# Recognition of a Nocardia Type VII secretion system-associated protein by a two-helix minibinder

## The site and the starting design

A strand tryptophan was the most distinctive residue of the site: a broad aromatic surface beside two consecutive glycines, with a glutamate, a proline and a leucine on a nearby loop. It belonged to the Type VII secretion system-associated protein from Nocardia, of which the sequence used here may be a single domain. All structures and outcomes reported below were computed; none was measured in an experiment.

Target sequence: MTTDQPDRQKRWLVLTAPGWGTDEATQQELPPEAIIGGWQIDEDGRSGPFEPNLAYLPADESWPSDPLDAILRQAAADPSQSIDKRNLIRDFIATLWNSVVDIGCDADGRPLLCTSEDVPCVLITTAAVHRQGVEVDRWRPLVGDRIADAVPAGVEVLINPNSPASCRLTVAALRPPAPRV

The starting design was a minibinder of 74 residues whose contacts came mostly from two helices.

Starting design: SRAMPRIRIYFEEDDDGPRFTGLEPDDGGISPIDFLFEANRPLLAFVREHGDRFSREELAEIHREILAEYAARR

Co-folded model of the target and the binder:
Amino acid sequence: MTTDQPDRQKRWLVLTAPGWGTDEATQQELPPEAIIGGWQIDEDGRSGPFEPNLAYLPADESWPSDPLDAILRQAAADPSQSIDKRNLIRDFIATLWNSVVDIGCDADGRPLLCTSEDVPCVLITTAAVHRQGVEVDRWRPLVGDRIADAVPAGVEVLINPNSPASCRLTVAALRPPAPRV
Amino acid sequence: SRAMPRIRIYFEEDDDGPRFTGLEPDDGGISPIDFLFEANRPLLAFVREHGDRFSREELAEIHREILAEYAARR
Repeated sequence: MTTDQPDRQKRWLVLTAPGWGTDEATQQELPPEAIIGGWQIDEDGRSGPFEPNLAYLPADESWPSDPLDAILRQAAADPSQSIDKRNLIRDFIATLWNSVVDIGCDADGRPLLCTSEDVPCVLITTAAVHRQGVEVDRWRPLVGDRIADAVPAGVEVLINPNSPASCRLTVAALRPPAPRV
Repeated sequence: SRAMPRIRIYFEEDDDGPRFTGLEPDDGGISPIDFLFEANRPLLAFVREHGDRFSREELAEIHREILAEYAARR
């Protein structure tokens, strides 16, 4: 392991916006706004958790709106129930716990319930573009690790309901692990 | 445990919420990619504590301001 990294530099596996390509030479001069996020690679070659780049700025509607949307798009593009898709969903949930999203609410600020495929759901959007055309009285920001506490029993969570990469998750999947002592 | 961050980022609370007011960069050759993610980490911790007062778009703008300030000092 250490023999593969003679200068002991940390390395990053970087997820970039579509217009910047995946060519390593092109990516060395990336503007910060084109980086969606990354995984830090330690001296042993192990990747850490996904870290979203808060400075990411989509150039147009064809790009992911934000780092969470980017992960959802990658998961949706995988047609199989592969281990890579499960890893992407795990990365999405862990990223969500440290992200600000919006929950759709009634006029009193309570989560608005809708029905998706006969399942009652609350509505979560990851960026402003996803709020367009969604009929709620107001959107309220919250950090994703608090979603599970905002959702009534028997209700699921529908993320980006008008997106082709929309995702429906259970409260159990969204409940963060207890803090370690 | 985690090592202390190499970059400290300062905020002050005003009527519009927290506002970036300064940073203390490590002059020791932090690469642009390392700086991007090192600066991101304190802001993510701030988000966890205070994020229900900000939209994702507002936090993205704060982070861009921090990156611009760092670039101006280099």

The tryptophan was Trp12 of the target. Binder residues Ile33 and Phe37, on the first helix, packed against it, and binder Asp34 hydrogen-bonded to it. Further along that helix, binder Arg41 formed a salt bridge with target Glu51, Leu43 and Leu44 covered the target loop around Leu54, and Arg48 reached target Asn98. The second helix placed Arg56 against target Asp66, and His63 and Arg64 near target Leu54 and Ala55. Each candidate below was compared with the template, meaning the best design up to that point.

## The first helix over the target's Pro52–Leu54 loop

The first candidate carried Arg2→Met + Leu43→Phe. For this variant, the interface with the target was predicted to bind worse, so the template was kept. Residue 2, in the binder's N-terminal loop, had no steady target contact before or after. Phe43 still packed on target Leu54, as Leu43 had, but binder Asn40 lost its hydrogen bond to the backbone of that same residue. The larger aromatic ring may have disturbed this neighboring contact, although the two mutations were not separated.

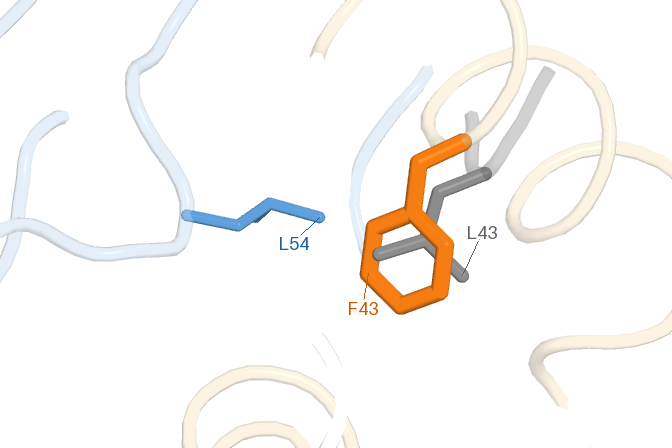
Close-up of Leu43→Phe, with the old side chain in gray, the new one in orange and the target's Leu54 in blue. Here and below, any dashes link polar atoms that lie close in one sampled model; the text counts only contacts that most of the models share.

The next candidate combined Leu44→Arg + Phe54→Lys. Against the target, this form was predicted to perform worse than the template, which stayed as it was. On the first helix, Leu44 had packed on target Pro52 and Leu54; Arg44 kept only Pro52. Position 54, in the loop between the helices, made only marginal contact with the target in either form. Binder Leu67 also lost its packing on target Pro32. A plausible reason is that a charged side chain was a poor substitute for a hydrophobic one against Leu54, but either mutation could have contributed.

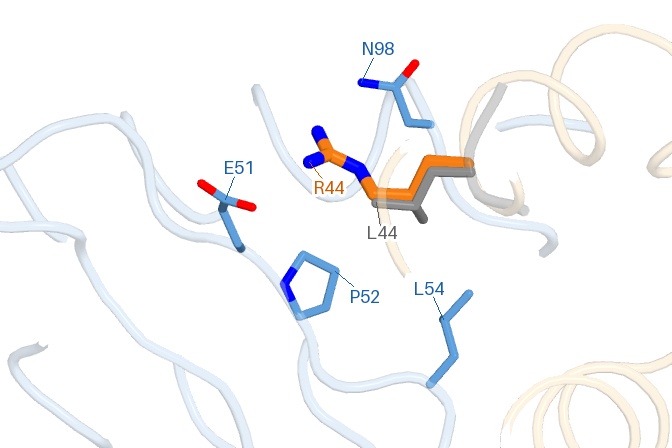
Close-up of Leu44→Arg, with the target's Glu51, Pro52, Leu54 and Asn98.

## The binder's N-terminal segment

Ile7→Phe was a single mutation in the N-terminal segment. The change seemed to do nothing of note to predicted binding, and the template was not replaced. Neither isoleucine nor phenylalanine had a steady contact with the target. The similar outcome was therefore unsurprising: the added aromatic bulk probably lay away from the interface.

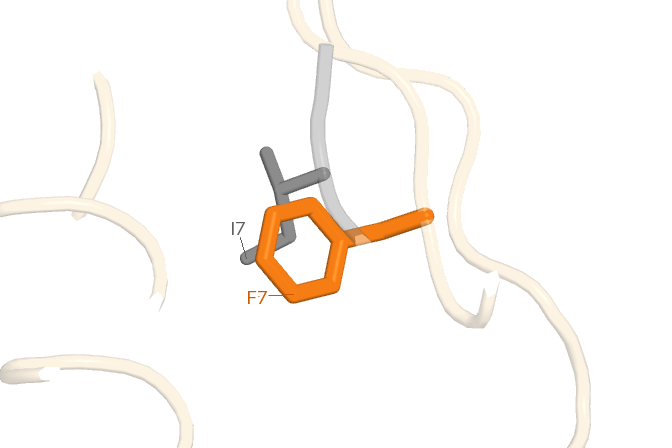
Close-up of Ile7→Phe, where no target residue is close enough to be drawn.

## The first helix between Trp12 and Asn98

Phe37→Leu altered the middle of the first helix. Introducing it was predicted to lower binding to the target by a large margin, and the template was retained. Phe37 had packed on target Trp12, Gly37, Gly38 and Glu51. The model gave no reliable placement for the leucine variant, so its contacts could not be compared. Leucine is hydrophobic but lacks an aromatic ring, and the loss of that flat surface beside Trp12 may explain the drop.

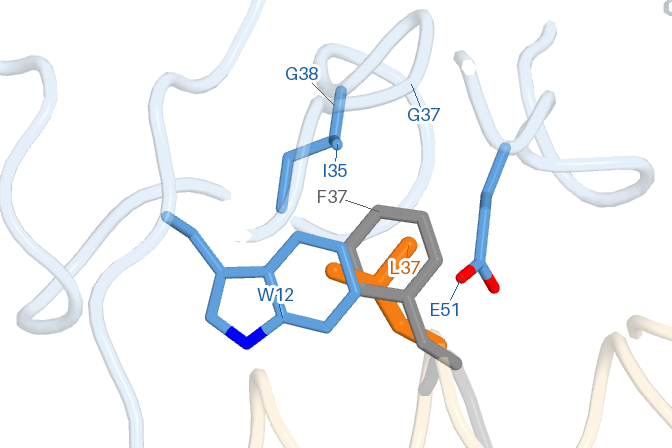
Close-up of Phe37→Leu, with the target's Trp12, Ile35, Gly37, Gly38 and Glu51.

Asn40→Arg lay one helical turn further along. When it was introduced into the template, predicted binding to the target improved, and Arg40 was carried forward. Asn40 had hydrogen-bonded to the backbone of target Pro52 and Leu54. Arg40 instead packed on target Pro52 and Asn98 and hydrogen-bonded to the backbone of Asn98. Around it, binder Leu44 gained packing on target Asn98 and Val143 while giving up Leu54, and binder Arg48 gained a hydrogen bond to the backbone of target Trp97. Some contacts were lost, including binder Leu43 on target Leu54. The longer arginine side chain probably helped by reaching Asn98, which asparagine had not contacted.

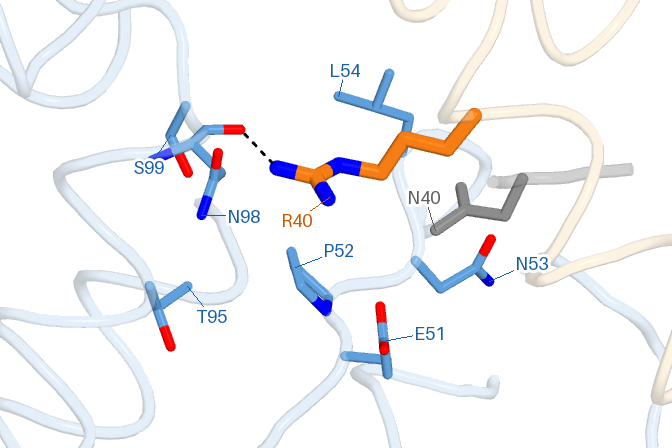
Close-up of Asn40→Arg, with target residues including Glu51, Pro52, Leu54 and Asn98.

Phe37→Ala + Leu44→Ile changed two contact residues of the first helix together. The interaction between the target and this variant was predicted to suffer badly, and the template remained in place. In the template, Phe37 packed on target Trp12, Gly37, Gly38 and Glu51, and Leu44 on target Asn98 and Val143. No dependable pose was obtained for the double mutant. Alanine's small side chain would leave much of the phenylalanine surface unfilled, a likely contributor, but the share due to Ile44 remained unknown.

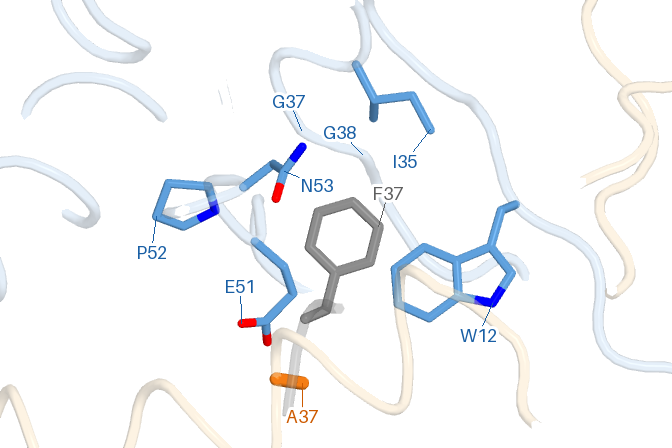
Close-up of Phe37→Ala, with target residues including Trp12, Gly37, Gly38 and Glu51.

Leu36→Ile + Gly51→Pro paired a first-helix position with one in the loop between the helices. For this variant, the interface with the target was predicted to bind better, and both mutations entered the template. Ile36 packed on target Pro32 and Asn53 just as Leu36 had, and residue 51 had no steady target contact in either form. The visible gains were next door: binder Asp52 packed on target Arg140 and formed a salt bridge with it, and binder Arg56 gained packing on target Ala127. The new pairing of opposite charges may account for the improvement, but the contacts did not show which mutation brought it about.

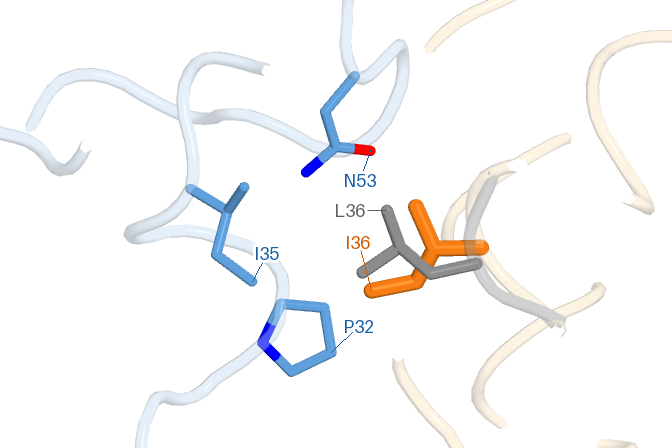
Close-up of Leu36→Ile, with the target's Pro32, Ile35 and Asn53.

Glu38→Asp + Leu44→Arg returned to the first helix. Against the target, this form was predicted to perform far worse than the template, which was left unchanged. Glu38 had made no steady contact with the target, whereas Leu44 packed on target Asn98 and Val143. The variant had no trustworthy predicted pose. Placing a charge where leucine had met Val143 is a reasonable suspect, though Glu38→Asp was not ruled out.

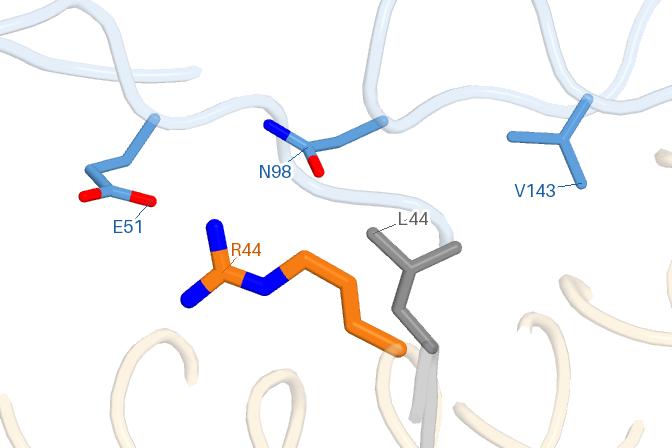
Close-up of Leu44→Arg, with the target's Glu51, Asn98 and Val143.

## The second helix and the surface it covers

His63→Trp was a single mutation on the second helix. The change seemed to hurt predicted binding severely, and the template stood. Trp63 packed on target Leu54 and Ala55, exactly as His63 had. Elsewhere, binder Arg56 lost its packing on target Ala127, and binder Arg64 lost its hydrogen bond to the backbone of target Ala55. Binder Arg40 did gain a salt bridge with target Glu51. Tryptophan's greater bulk may have displaced the neighboring contacts, but these changes alone do not clearly explain so large a loss.

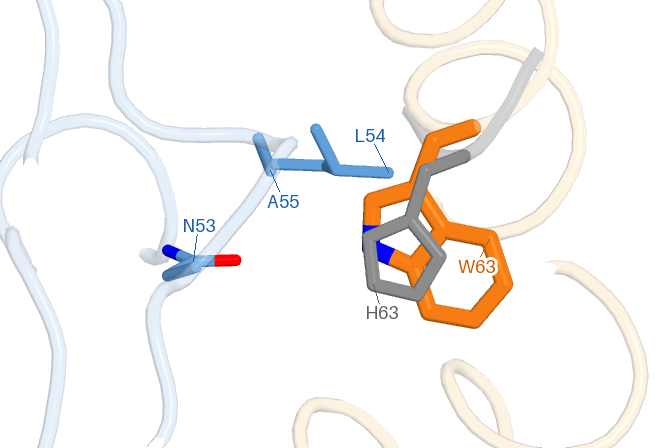
Close-up of His63→Trp, with the target's Asn53, Leu54 and Ala55.

Arg56→Met lay near the start of the second helix. Introducing it was predicted to lower binding to the target, and the template was kept. Arg56 had packed on target Asp66, Val100 and Ala127 and hydrogen-bonded to the backbone of target Thr126. Met56 packed only on Val100 and Thr126, and the adjacent binder residue Glu57 lost its packing on target Ala128. Methionine is uncharged and could not replace arginine's hydrogen bond, which probably contributed to the decline.

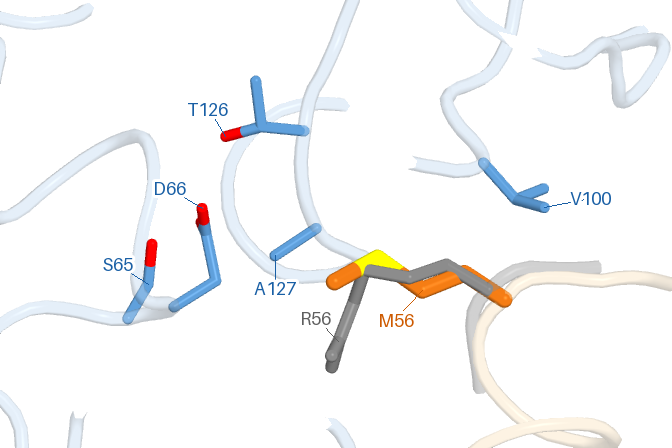
Close-up of Arg56→Met, with the target's Ser65, Asp66, Val100, Thr126 and Ala127.

Arg40→Lys + Glu57→Pro touched both helices. When this pair was introduced into the template, predicted binding to the target declined, and neither mutation was retained. Lys40 gained a salt bridge with target Glu51 and a hydrogen bond to the backbone of target Pro52, but lost arginine's hydrogen bond to the backbone of Asn98. Glu57 had formed a salt bridge with target Arg131 and a hydrogen bond to the backbone of target Ala128, despite the like charge of nearby target Asp102; Pro57 kept neither. Losing the negative charge opposite Arg131 may have outweighed the gains at position 40, but the two effects were not isolated.

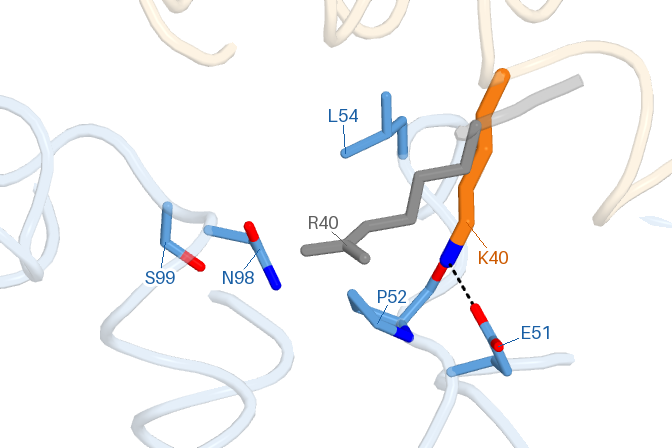
Close-up of Arg40→Lys, with the target's Glu51, Pro52, Leu54, Asn98 and Ser99.

Arg6→Gln + Glu57→Leu joined an N-terminal position to the same second-helix site. The interaction between the target and this variant was predicted to suffer greatly, and the template persisted. Arg6 had only grazed target Lys10, and Gln6 made no steady contact. Leu57 had none either, so the salt bridge with target Arg131 and the contacts with Ala128 disappeared. Binder Asp52 also lost its packing on target Arg140. An uncharged leucine could not pair with Arg131, the likelier source of the loss, although Arg6→Gln came with it.

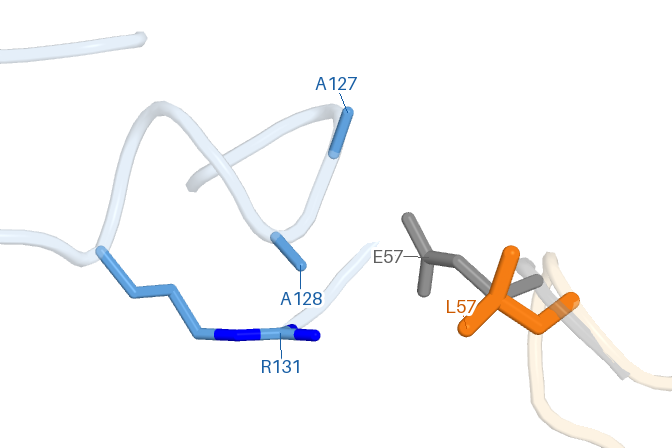
Close-up of Glu57→Leu, with the target's Ala127, Ala128 and Arg131.

## The inter-helix loop and the second helix

Phe54→Leu was a single mutation in the loop. For this variant, the interface with the target was predicted to bind worse, and the template did not change. Both side chains came only marginally close to target Val100 and Pro141, and binder His63 even gained a hydrogen bond to the backbone of target Ala55. The listed contacts therefore did not explain the decline.

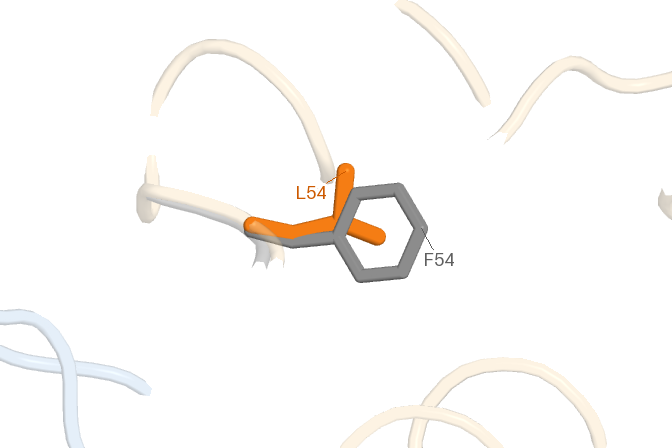
Close-up of Phe54→Leu, where no target residue is close enough to be drawn.

Glu57→Val + Leu67→Phe altered two positions on the second helix. Against the target, this form was predicted to perform far worse than the template, which was preserved. Val57 had no steady target contact, so the salt bridge with target Arg131 was lost again. Phe67 packed on target Pro32, as Leu67 had. Binder Arg56 lost its packing on target Val100 and Ala127, and binder Arg64 lost its hydrogen bond to the backbone of target Tyr56. Removing the charge at position 57 was a probable cause, with a contribution from Phe67 still possible.

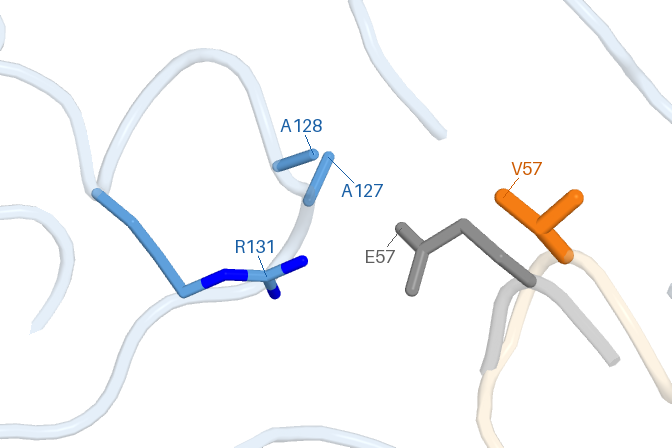
Close-up of Glu57→Val, with the target's Ala127, Ala128 and Arg131.

## The first helix at Trp12

Ile33→Phe was a single mutation where the first helix met target Trp12. The change seemed to hurt predicted binding by a wide margin, and the template was not updated. Ile33 had packed on Trp12, but the phenylalanine variant yielded no pose firm enough to compare. Phenylalanine is also hydrophobic, so greasiness alone was evidently not sufficient; its larger ring may not have fitted.

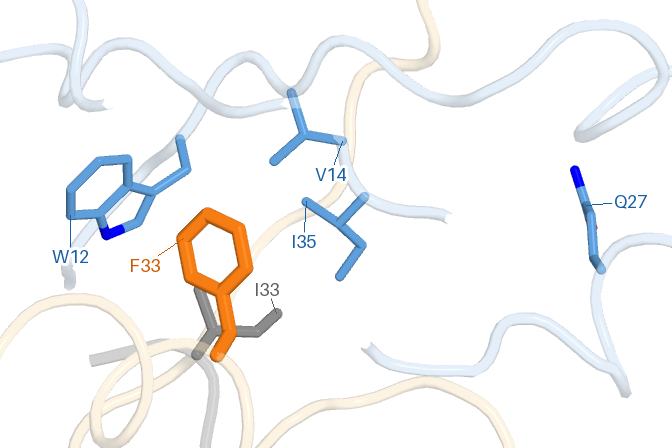
Close-up of Ile33→Phe, with the target's Trp12, Val14, Gln27 and Ile35.

## The final design

The best design overall was the template carrying Asn40→Arg, Leu36→Ile and Gly51→Pro. It was predicted to bind far better than the starting design, with a confidently modelled interface.

Final design: SRAMPRIRIYFEEDDDGPRFTGLEPDDGGISPIDFIFEARRPLLAFVREHPDRFSREELAEIHREILAEYAARR

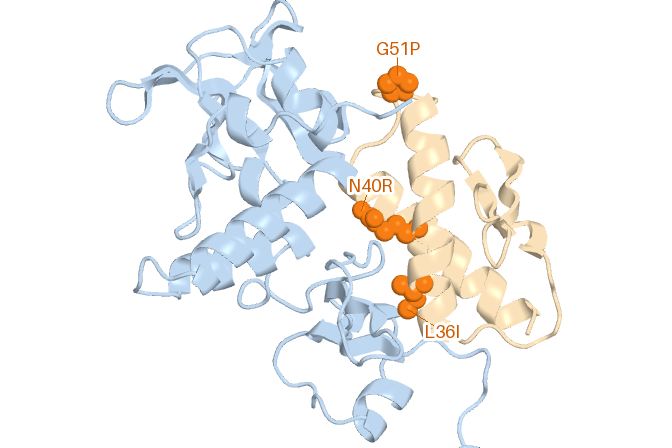
The whole final complex, with the target in pale blue, the binder in pale orange and the side chains that differ from the start as orange spheres.

## What this target wants from a binder

At target Trp12 and the neighboring glycines, the predictions favored isoleucine at binder position 33 and phenylalanine at 37. Phenylalanine at 33 and leucine at 37 were each strongly disfavored as single mutations, so the two hydrophobic positions were not interchangeable.

Around target Asn98, the predictions favored a long, positively charged arginine at position 40 over asparagine. Lysine there appeared only alongside the loss of Glu57, so its own effect remained open. Leucine was favored at 44, where arginine and isoleucine appeared only in weaker candidates, always with a second mutation.

On the second helix, the predictions favored arginine at 56, near target Asp66 and Thr126, and histidine rather than tryptophan at 63. Glutamate at 57 faced target Arg131; proline, leucine and valine there all accompanied losses, though never alone. The safest reading was to keep a negative charge at that position.

In the loop, proline at 51 was favored together with isoleucine at 36, in a design where Asp52 paired with target Arg140. Phenylalanine at 54 was preferred to leucine for reasons the contacts did not reveal. Overall, the predictions advised against uncharged residues opposite the target's charged groups, and against extra bulk where a smaller side chain already packed well.